The target is translation initiation factor IF-2 subunit beta from a Micrarchaeota archaeon.

Target sequence: MSSANYEALLTRVKEKHSVKTSSGERFEAPVFIIALVGSKTFIKNFEEVAEKLRRPKEFLAKFLFKELATPGALQGRELILHAKLQPRLMQEKLASFITRMVMCKECGKPDTHLEHGGRHVEFIVCEACGARRPAL

Starting binder, a nanobody numbered sequentially along its chain: EVQLAESGGGLVEPGGSLRLSCAASGRISSVFAMGWGRQAPGKQRELVATIFSGGITLYVDSVKGRFTISRDNAKNTVYLQMNSLKPEDTAVYYCNAATKTSPSESKESWGQGTQVTVSS

Predicted structure:
């Protein structure tokens, strides 16, 4: 399989991440829409993904810069990463963000939001069960 | 150097079910995703289901609600439960594993494939 065909295949798997809850209900997580242009990677729907996860886009971008060891910039509704990144790895980083920064550790539901707790302190607060934890 | 062994393919009637298995071995410590691709005659291979190490799954629309990927971490094995099979699902199904080679790069491994045929 050529890398171009593989990348096109991954782009066509653009609509959903799925996470099963303990009740068997499915969380329909968003996916990144990725374009590789020259030596850069564009996440075309970046702001939409952040909005669906109820997170500031800057919060999601900071996570990615750290996890991918790659600088970048927010540009309009997109994120531009200053490296040619494998699409499968990009979707893994989104999946990791959802598990670590969105899913409630107590009830396993994705219905959470950030609350500001003071000088650069953020908490993840579950709307379903009320659990609170630091966003680390 | 990840080795993938698929099983479970076969001939089934429309509306039937099959369960595919894929055991991973070798240098599996850096595997971050496993999944299934399929290739129908005359078509390009398409990735249809993925499970990431954190448990999140991804499906293409054409199989959503009918196929379920799951993993047994103790056996390093992933399964694809395929229900409500249609003739359009006829393809060779390949197990897939993705490994990290750096923070920003990954490598794909593919199995030998197992034939799934859905016909009356």
């Amino acid at each position: 399989m050529s890398s171009a065909n593989y990348e096109a295949l991954l782009t066509r798997v653009k609509e959903k991440h799925s996470v099963k809850t303990s009740s068997g209900e499915r969380f329909e997580a968003p996916v990144f829409i990725i374009a590789l242009v020259g030596s850069k990677t564009f996440i075309k729907n970046f702001e939409e993904v952040a909005e669906k996860l109820r997170r500031p886009k800057e919060f999601l971008a900071k996570f990615l810069f750290k996890e991918l060891a790659t600088p970048g910039a927010l540009q309009g509704r997109e994120l531009i990463l200053h490296a040619k990144l494998q699409p499968r790895l990009m979707q893994e980083k989104l999946a990791s963000f959802i598990t670590r920064m969105v899913m409630c550790k107590e009830c396993g539901k994705p219905d959470t939001h950030l609350e500001h707790g003071g000088r650069h302190v953020e908490f993840i607060v579950c709307e379903a069960c009320g659990a609170r934890r630091p966003a680390l | 150097e990840v080795q993938l062994a698929e099983s479970g393919g076969g001939l089934v009637e429309p509306g039937g079910s099959l369960r595919l298995s894929c055991a991973a071995s070798g240098r599996i410590s850096s595997v971050f995703a496993m999944g299934w691709g399929r290739q129908a005659p005359g078509k390009q291979r398409e990735l249809v289901a993925t499970i990431f190490s954190g448990g999140i799954t991804l499906y293409v629309d054409s199989v959503k609600g009918r196929f379920t990927i799951s993993r047994d971490n103790a056996k390093n094995t992933v399964y694809l439960q395929m229900n409500s099979l249609k003739p359009e699902d006829t393809a060779v199904y390949y197990c897939n594993a993705a490994t990290k080679t750096s923070p920003s790069e990954s490598k794909e491994s593919w199995g030998q494939g197992t034939q799934v045929t859905v016909s009356s």

All structures and changes in binding described here are computed predictions, not experimental observations.

## Design 1: E105Q

E105Q, in the binder's CDR3, is predicted to leave binding about the same. Glutamate and glutamine both only graze target Q86 and L89, so the charge seems to matter little in this setting. The starting nanobody remains the working design.

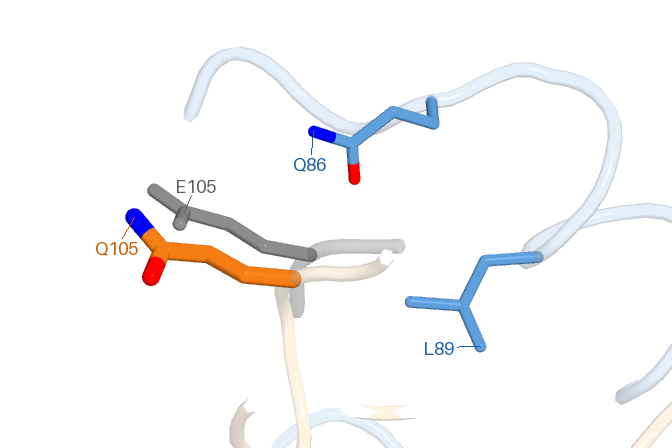
E105Q beside target Q86 and L89, with the old side chain gray, the new one orange and target residues blue, as in every close-up. These views use one predicted model apiece and draw its polar contacts as dashes; only those that persist from model to model count as bonds in the text.

## Design 2: T57H/Y59E

The CDR2 pair T57H/Y59E is predicted to impair binding. Binder T57 hydrogen-bonds to the backbone of target S18, whereas histidine merely brushes target H17. Binder Y59 lightly touches target K16 and S18, but glutamate finds no lasting partner. New packing between binder L58 and target V31 apparently cannot compensate. Neither substitution can be blamed alone, and both are dropped.

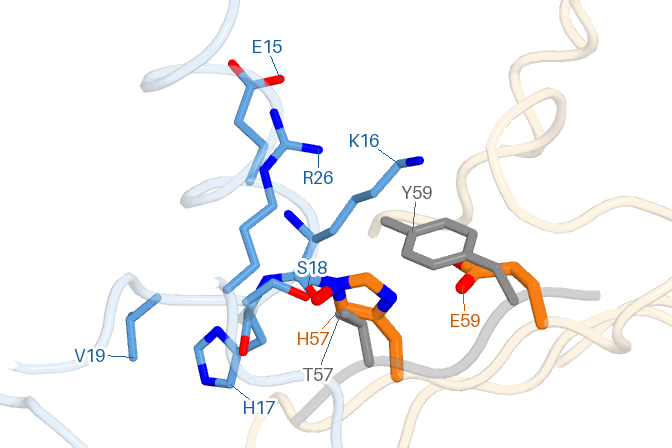
T57H/Y59E with target E15 through V19 and R26.

## Design 3: P103V

With P103V, predicted binding is essentially unchanged. This CDR3 proline skims target E67, L68, A69 and L89. Valine does the same and also grazes target K93, without packing firmly anywhere. The working design keeps proline.

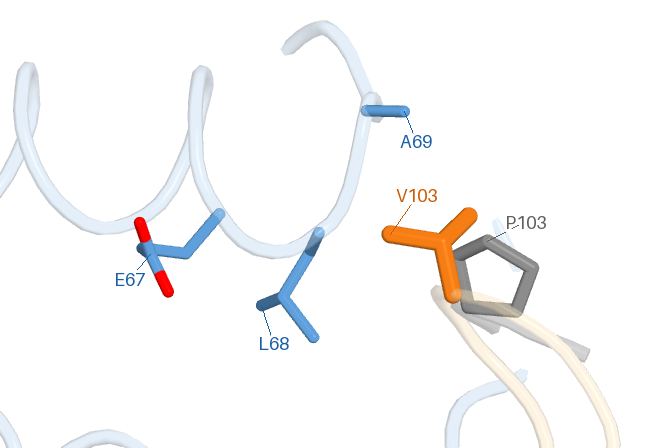
P103V near target E67, L68 and A69.

## Design 4: F32N

F32N, in CDR1, is predicted to impair binding severely. The phenylalanine ring lies against R88, L89 and E92 on a target helix. Asparagine keeps only E92, to which it adds a hydrogen bond. The binder shifts, its T50 losing a hydrogen bond to target R88 and its K100 a salt bridge to target E92. A small polar group seems a poor replacement for broad packing, and F32 stays.

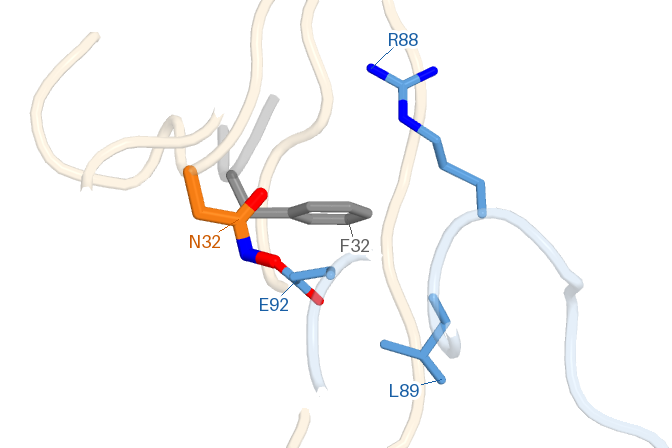
F32N with target R88, L89 and E92.

## Design 5: S106R

The CDR3 substitution S106R is predicted to impair binding greatly. Serine makes only slight contact with target Q86 and L89, yet with arginine the binder cannot be placed reliably. The long, charged side chain may not fit, though there are no dependable new contacts to confirm this. Serine is retained.

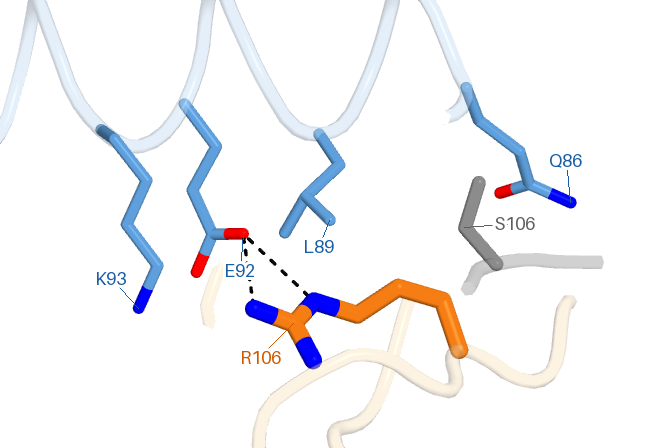
S106R near target Q86, L89, E92 and K93.

## Design 6: K100R

K100R, also in CDR3, makes little difference to predicted binding. Arginine preserves the positive charge, so the salt bridge to target E92 persists, as does the proximity to target K93, a like charge. Packing against target L89 and the hydrogen bond from binder T50 to target R88 disappear at no evident net cost. The working design keeps lysine.

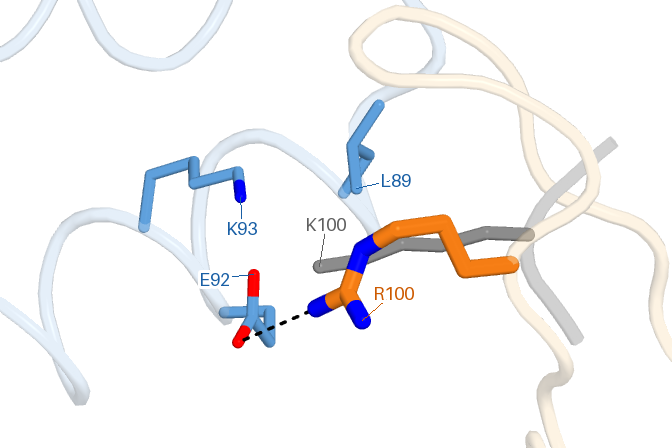
K100R with target L89, E92 and K93.

## Design 7: S106D

S106D is predicted to impair binding sharply and is discarded. Serine's light contact with target Q86 and L89 again gives way to a complex too uncertain to interpret. Since both charges fare badly, the position probably prefers a small, neutral residue.

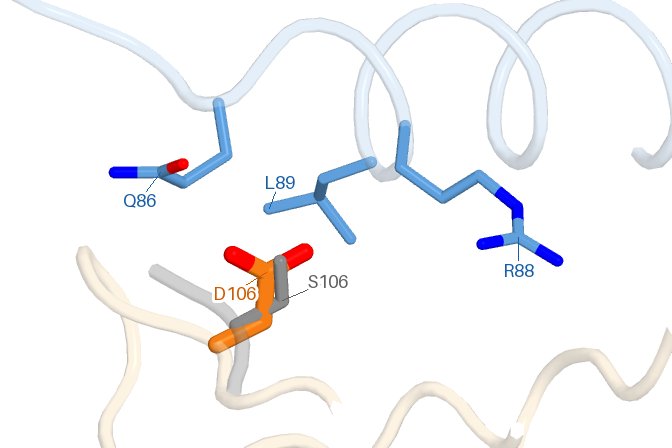
S106D laid onto the working design's pose, with target Q86, R88 and L89.

## Design 8: F32D

Back in CDR1, F32D is predicted to impair binding strongly. Aspartate gives up the ring's packing against target R88 and L89 and sets a negative charge against target E92. The binder moves, and its T50 no longer hydrogen-bonds to target R88. Repulsion may contribute, but neutral asparagine is also very costly, which points to lost packing as the shared cause. F32 stays.

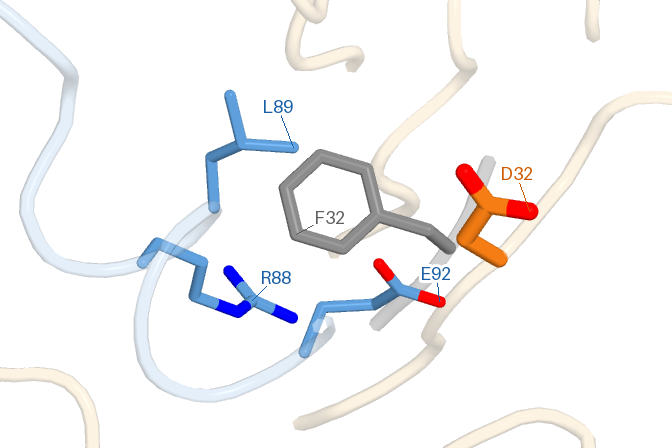
F32D with target R88, L89 and E92.

## Design 9: F32L/Y59F

Together, F32L/Y59F are predicted to impair binding. Leucine reaches target E92 but loses R88 and L89, while phenylalanine at binder position 59 only grazes target K16. The pose changes, breaking the same binder T50 and K100 interactions as F32N. The milder penalty suggests that a hydrophobic side chain partly replaces the ring, although Y59F clouds the comparison. Neither is kept.

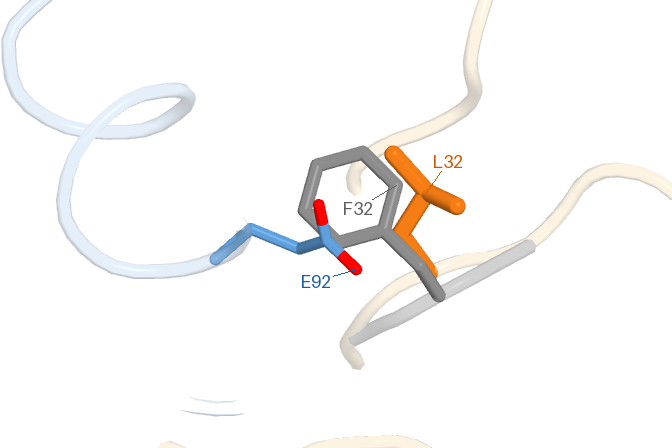
F32L beside target E92, with the old binder laid onto the new pose.

## Design 10: P103H/E108R

The CDR3 pair P103H/E108R is predicted to impair binding drastically, and yields no reliable pose. Binder P103 has only glancing contacts to lose, but E108 forms a salt bridge with target R88 and both packs against and hydrogen-bonds to target Y6. Reversing the charge beside R88 is a plausible cause, though the histidine's effect is not separated. The pair is dropped.

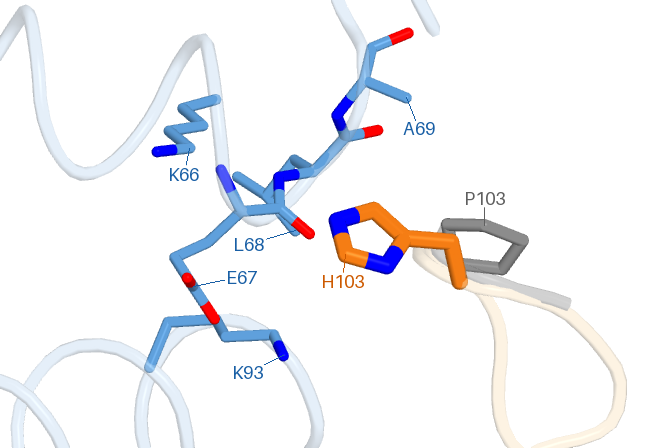
P103H laid onto the working design's pose, with target K66 through A69 and K93.

## Design 11: E105Y

E105Y is predicted to impair binding and is set aside. Like glutamate, tyrosine only skims target Q86 and L89, and it adds a faint touch on target K84. These contacts do not explain the loss.

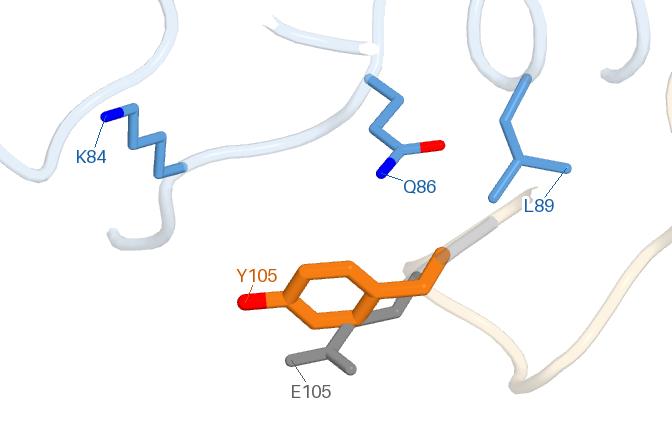
E105Y near target K84, Q86 and L89.

## Design 12: S104H

In CDR3, S104H is predicted to improve binding. Serine sits loosely near target L68, T70, L85, Q86 and L89. Histidine hydrogen-bonds to target T70 and the backbone of L68, packs against L85, and makes a main-chain hydrogen bond with the backbone of Q86. Its ring, offering both a flat face and polar nitrogens, seems to span a gap that serine cannot.

As the pose adjusts, binder L58 meets target V31 and binder S106 settles against target L89, while binder K100 loses its salt bridge to target E92. This becomes the working design.

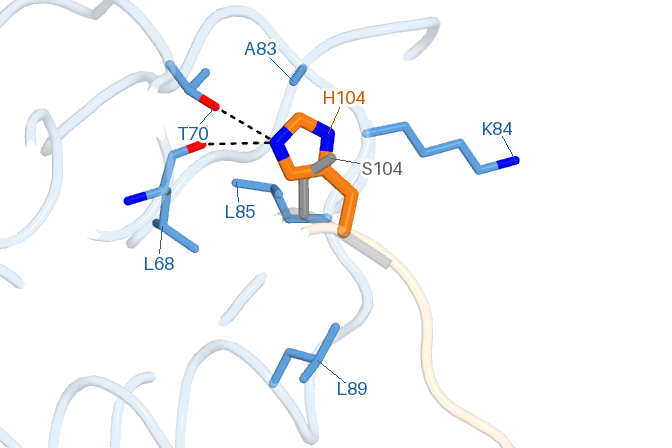
S104H among target L68, T70, A83, K84, L85 and L89.

## Design 13: P103L/E105Q

Added to S104H, P103L/E105Q is predicted to improve binding further. The pose shifts, and two marginal positions engage. Leucine packs against hydrophobic target L68 and A69, while glutamine lies against target Q86 and hydrogen-bonds to it and to the backbone of target K84. E105Q alone is neutral in design 1, but that binder lacks H104, so the gain cannot be assigned to leucine. Both join the working design.

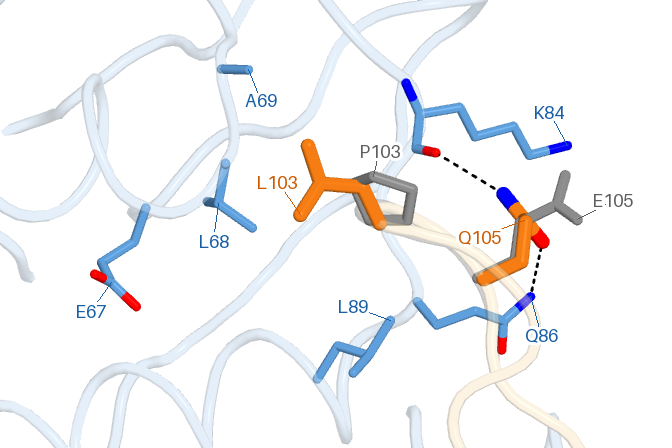
P103L/E105Q with target E67, L68, A69, K84, Q86 and L89, the old binder laid onto the new pose.

## Design 14: F52L/I56L

The CDR2 substitutions F52L/I56L are predicted to impair binding heavily. Binder position 52 keeps target Q91 and E92 but loses A95, and position 56 trades packing against target A95 and I98 for glancing contacts.

The binder moves, bringing its A33 and T50 against target R88 and its E108 near the like charge of target E7. Binder K64, A98 and L103 lose their respective contacts with target E28, R88 and L68. Both new residues are hydrophobic, so shape probably matters at one or both sites. The pair is rejected.

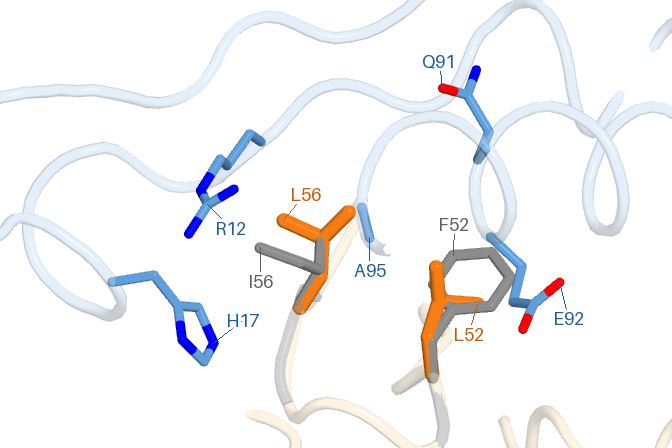
F52L/I56L with target R12, H17, Q91, E92 and A95, the old binder laid onto the new pose.

## Design 15: L58M

L58M, in CDR2, is predicted to improve binding. Leucine packs only against target V31. Methionine keeps that contact and extends to Q91, L94 and A95 on the target helix. Its longer, flexible chain likely covers this largely nonpolar patch well enough to outweigh the salt bridge between binder K64 and target E28, lost as the pose shifts. M58 is carried forward.

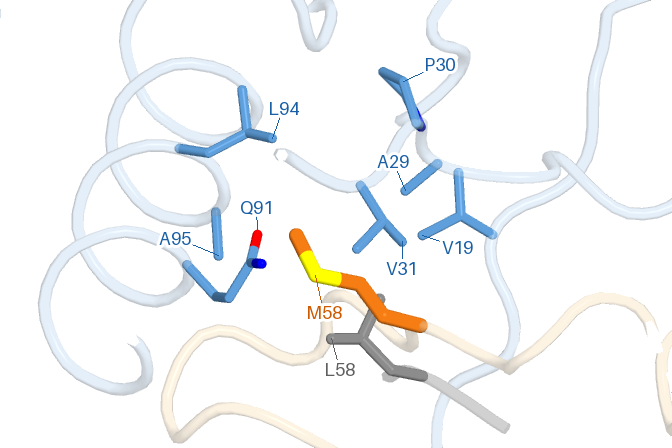
L58M among target V19, A29, P30, V31, Q91, L94 and A95.

## Design 16: A98D/L103G

A98D/L103G, in CDR3, is predicted to impair binding severely. In the working design, A98 rests against target R88 and L103 against target L68, but the variant has no trustworthy placement. Glycine removes a packing side chain and may loosen the loop, while aspartate may fit poorly despite the nearby positive charge. Their effects cannot be separated, and neither is kept.

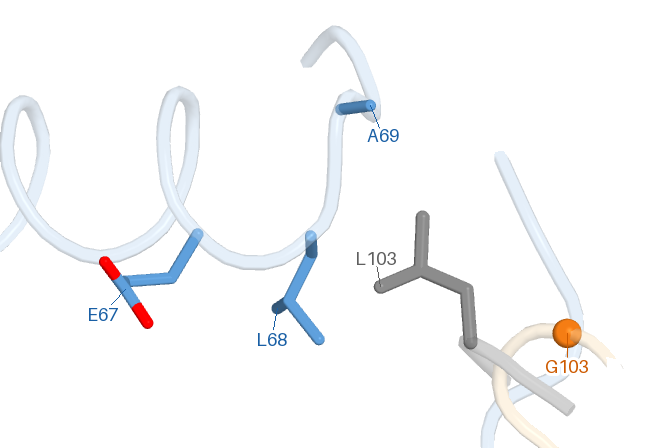
L103G near target E67, L68 and A69.

## What the target favors

The best design carries L58M/P103L/S104H/E105Q. Its interface is modelled with confidence, and it is predicted to bind far better than the starting nanobody.

Final sequence: EVQLAESGGGLVEPGGSLRLSCAASGRISSVFAMGWGRQAPGKQRELVATIFSGGITMYVDSVKGRFTISRDNAKNTVYLQMNSLKPEDTAVYYCNAATKTSLHQSKESWGQGTQVTVSS

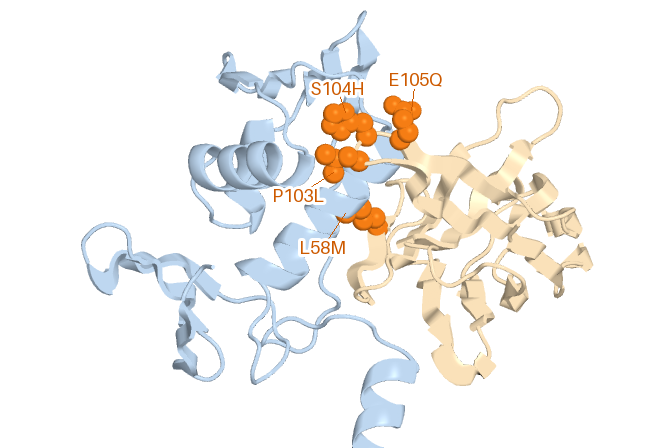
The final complex, with the target pale blue, the binder pale orange and side chains that differ from the start as orange spheres.

The predictions favor well-fitted hydrophobic packing along the target helix from R88 to I98. The binder supplies an aromatic ring at 32, the F52 and I56 pair, and a long, flexible methionine at 58. Around target R88, binder L47 and A98 pack, N96 forms a hydrogen bond and E108 provides the opposite charge.

In CDR3, they favor histidine at 104, linking target L68 and T70 with L85 and Q86, flanked by the combination of hydrophobic leucine at 103 and hydrogen-bonding glutamine at 105.

On the binder, they disfavor charge at 106, small polar residues at 32 and tyrosine at 105. Paired substitutions also suggest, less directly, avoiding leucines at 52 and 56, T57H/Y59E, aspartate at 98, glycine at 103 and a positive charge at 108.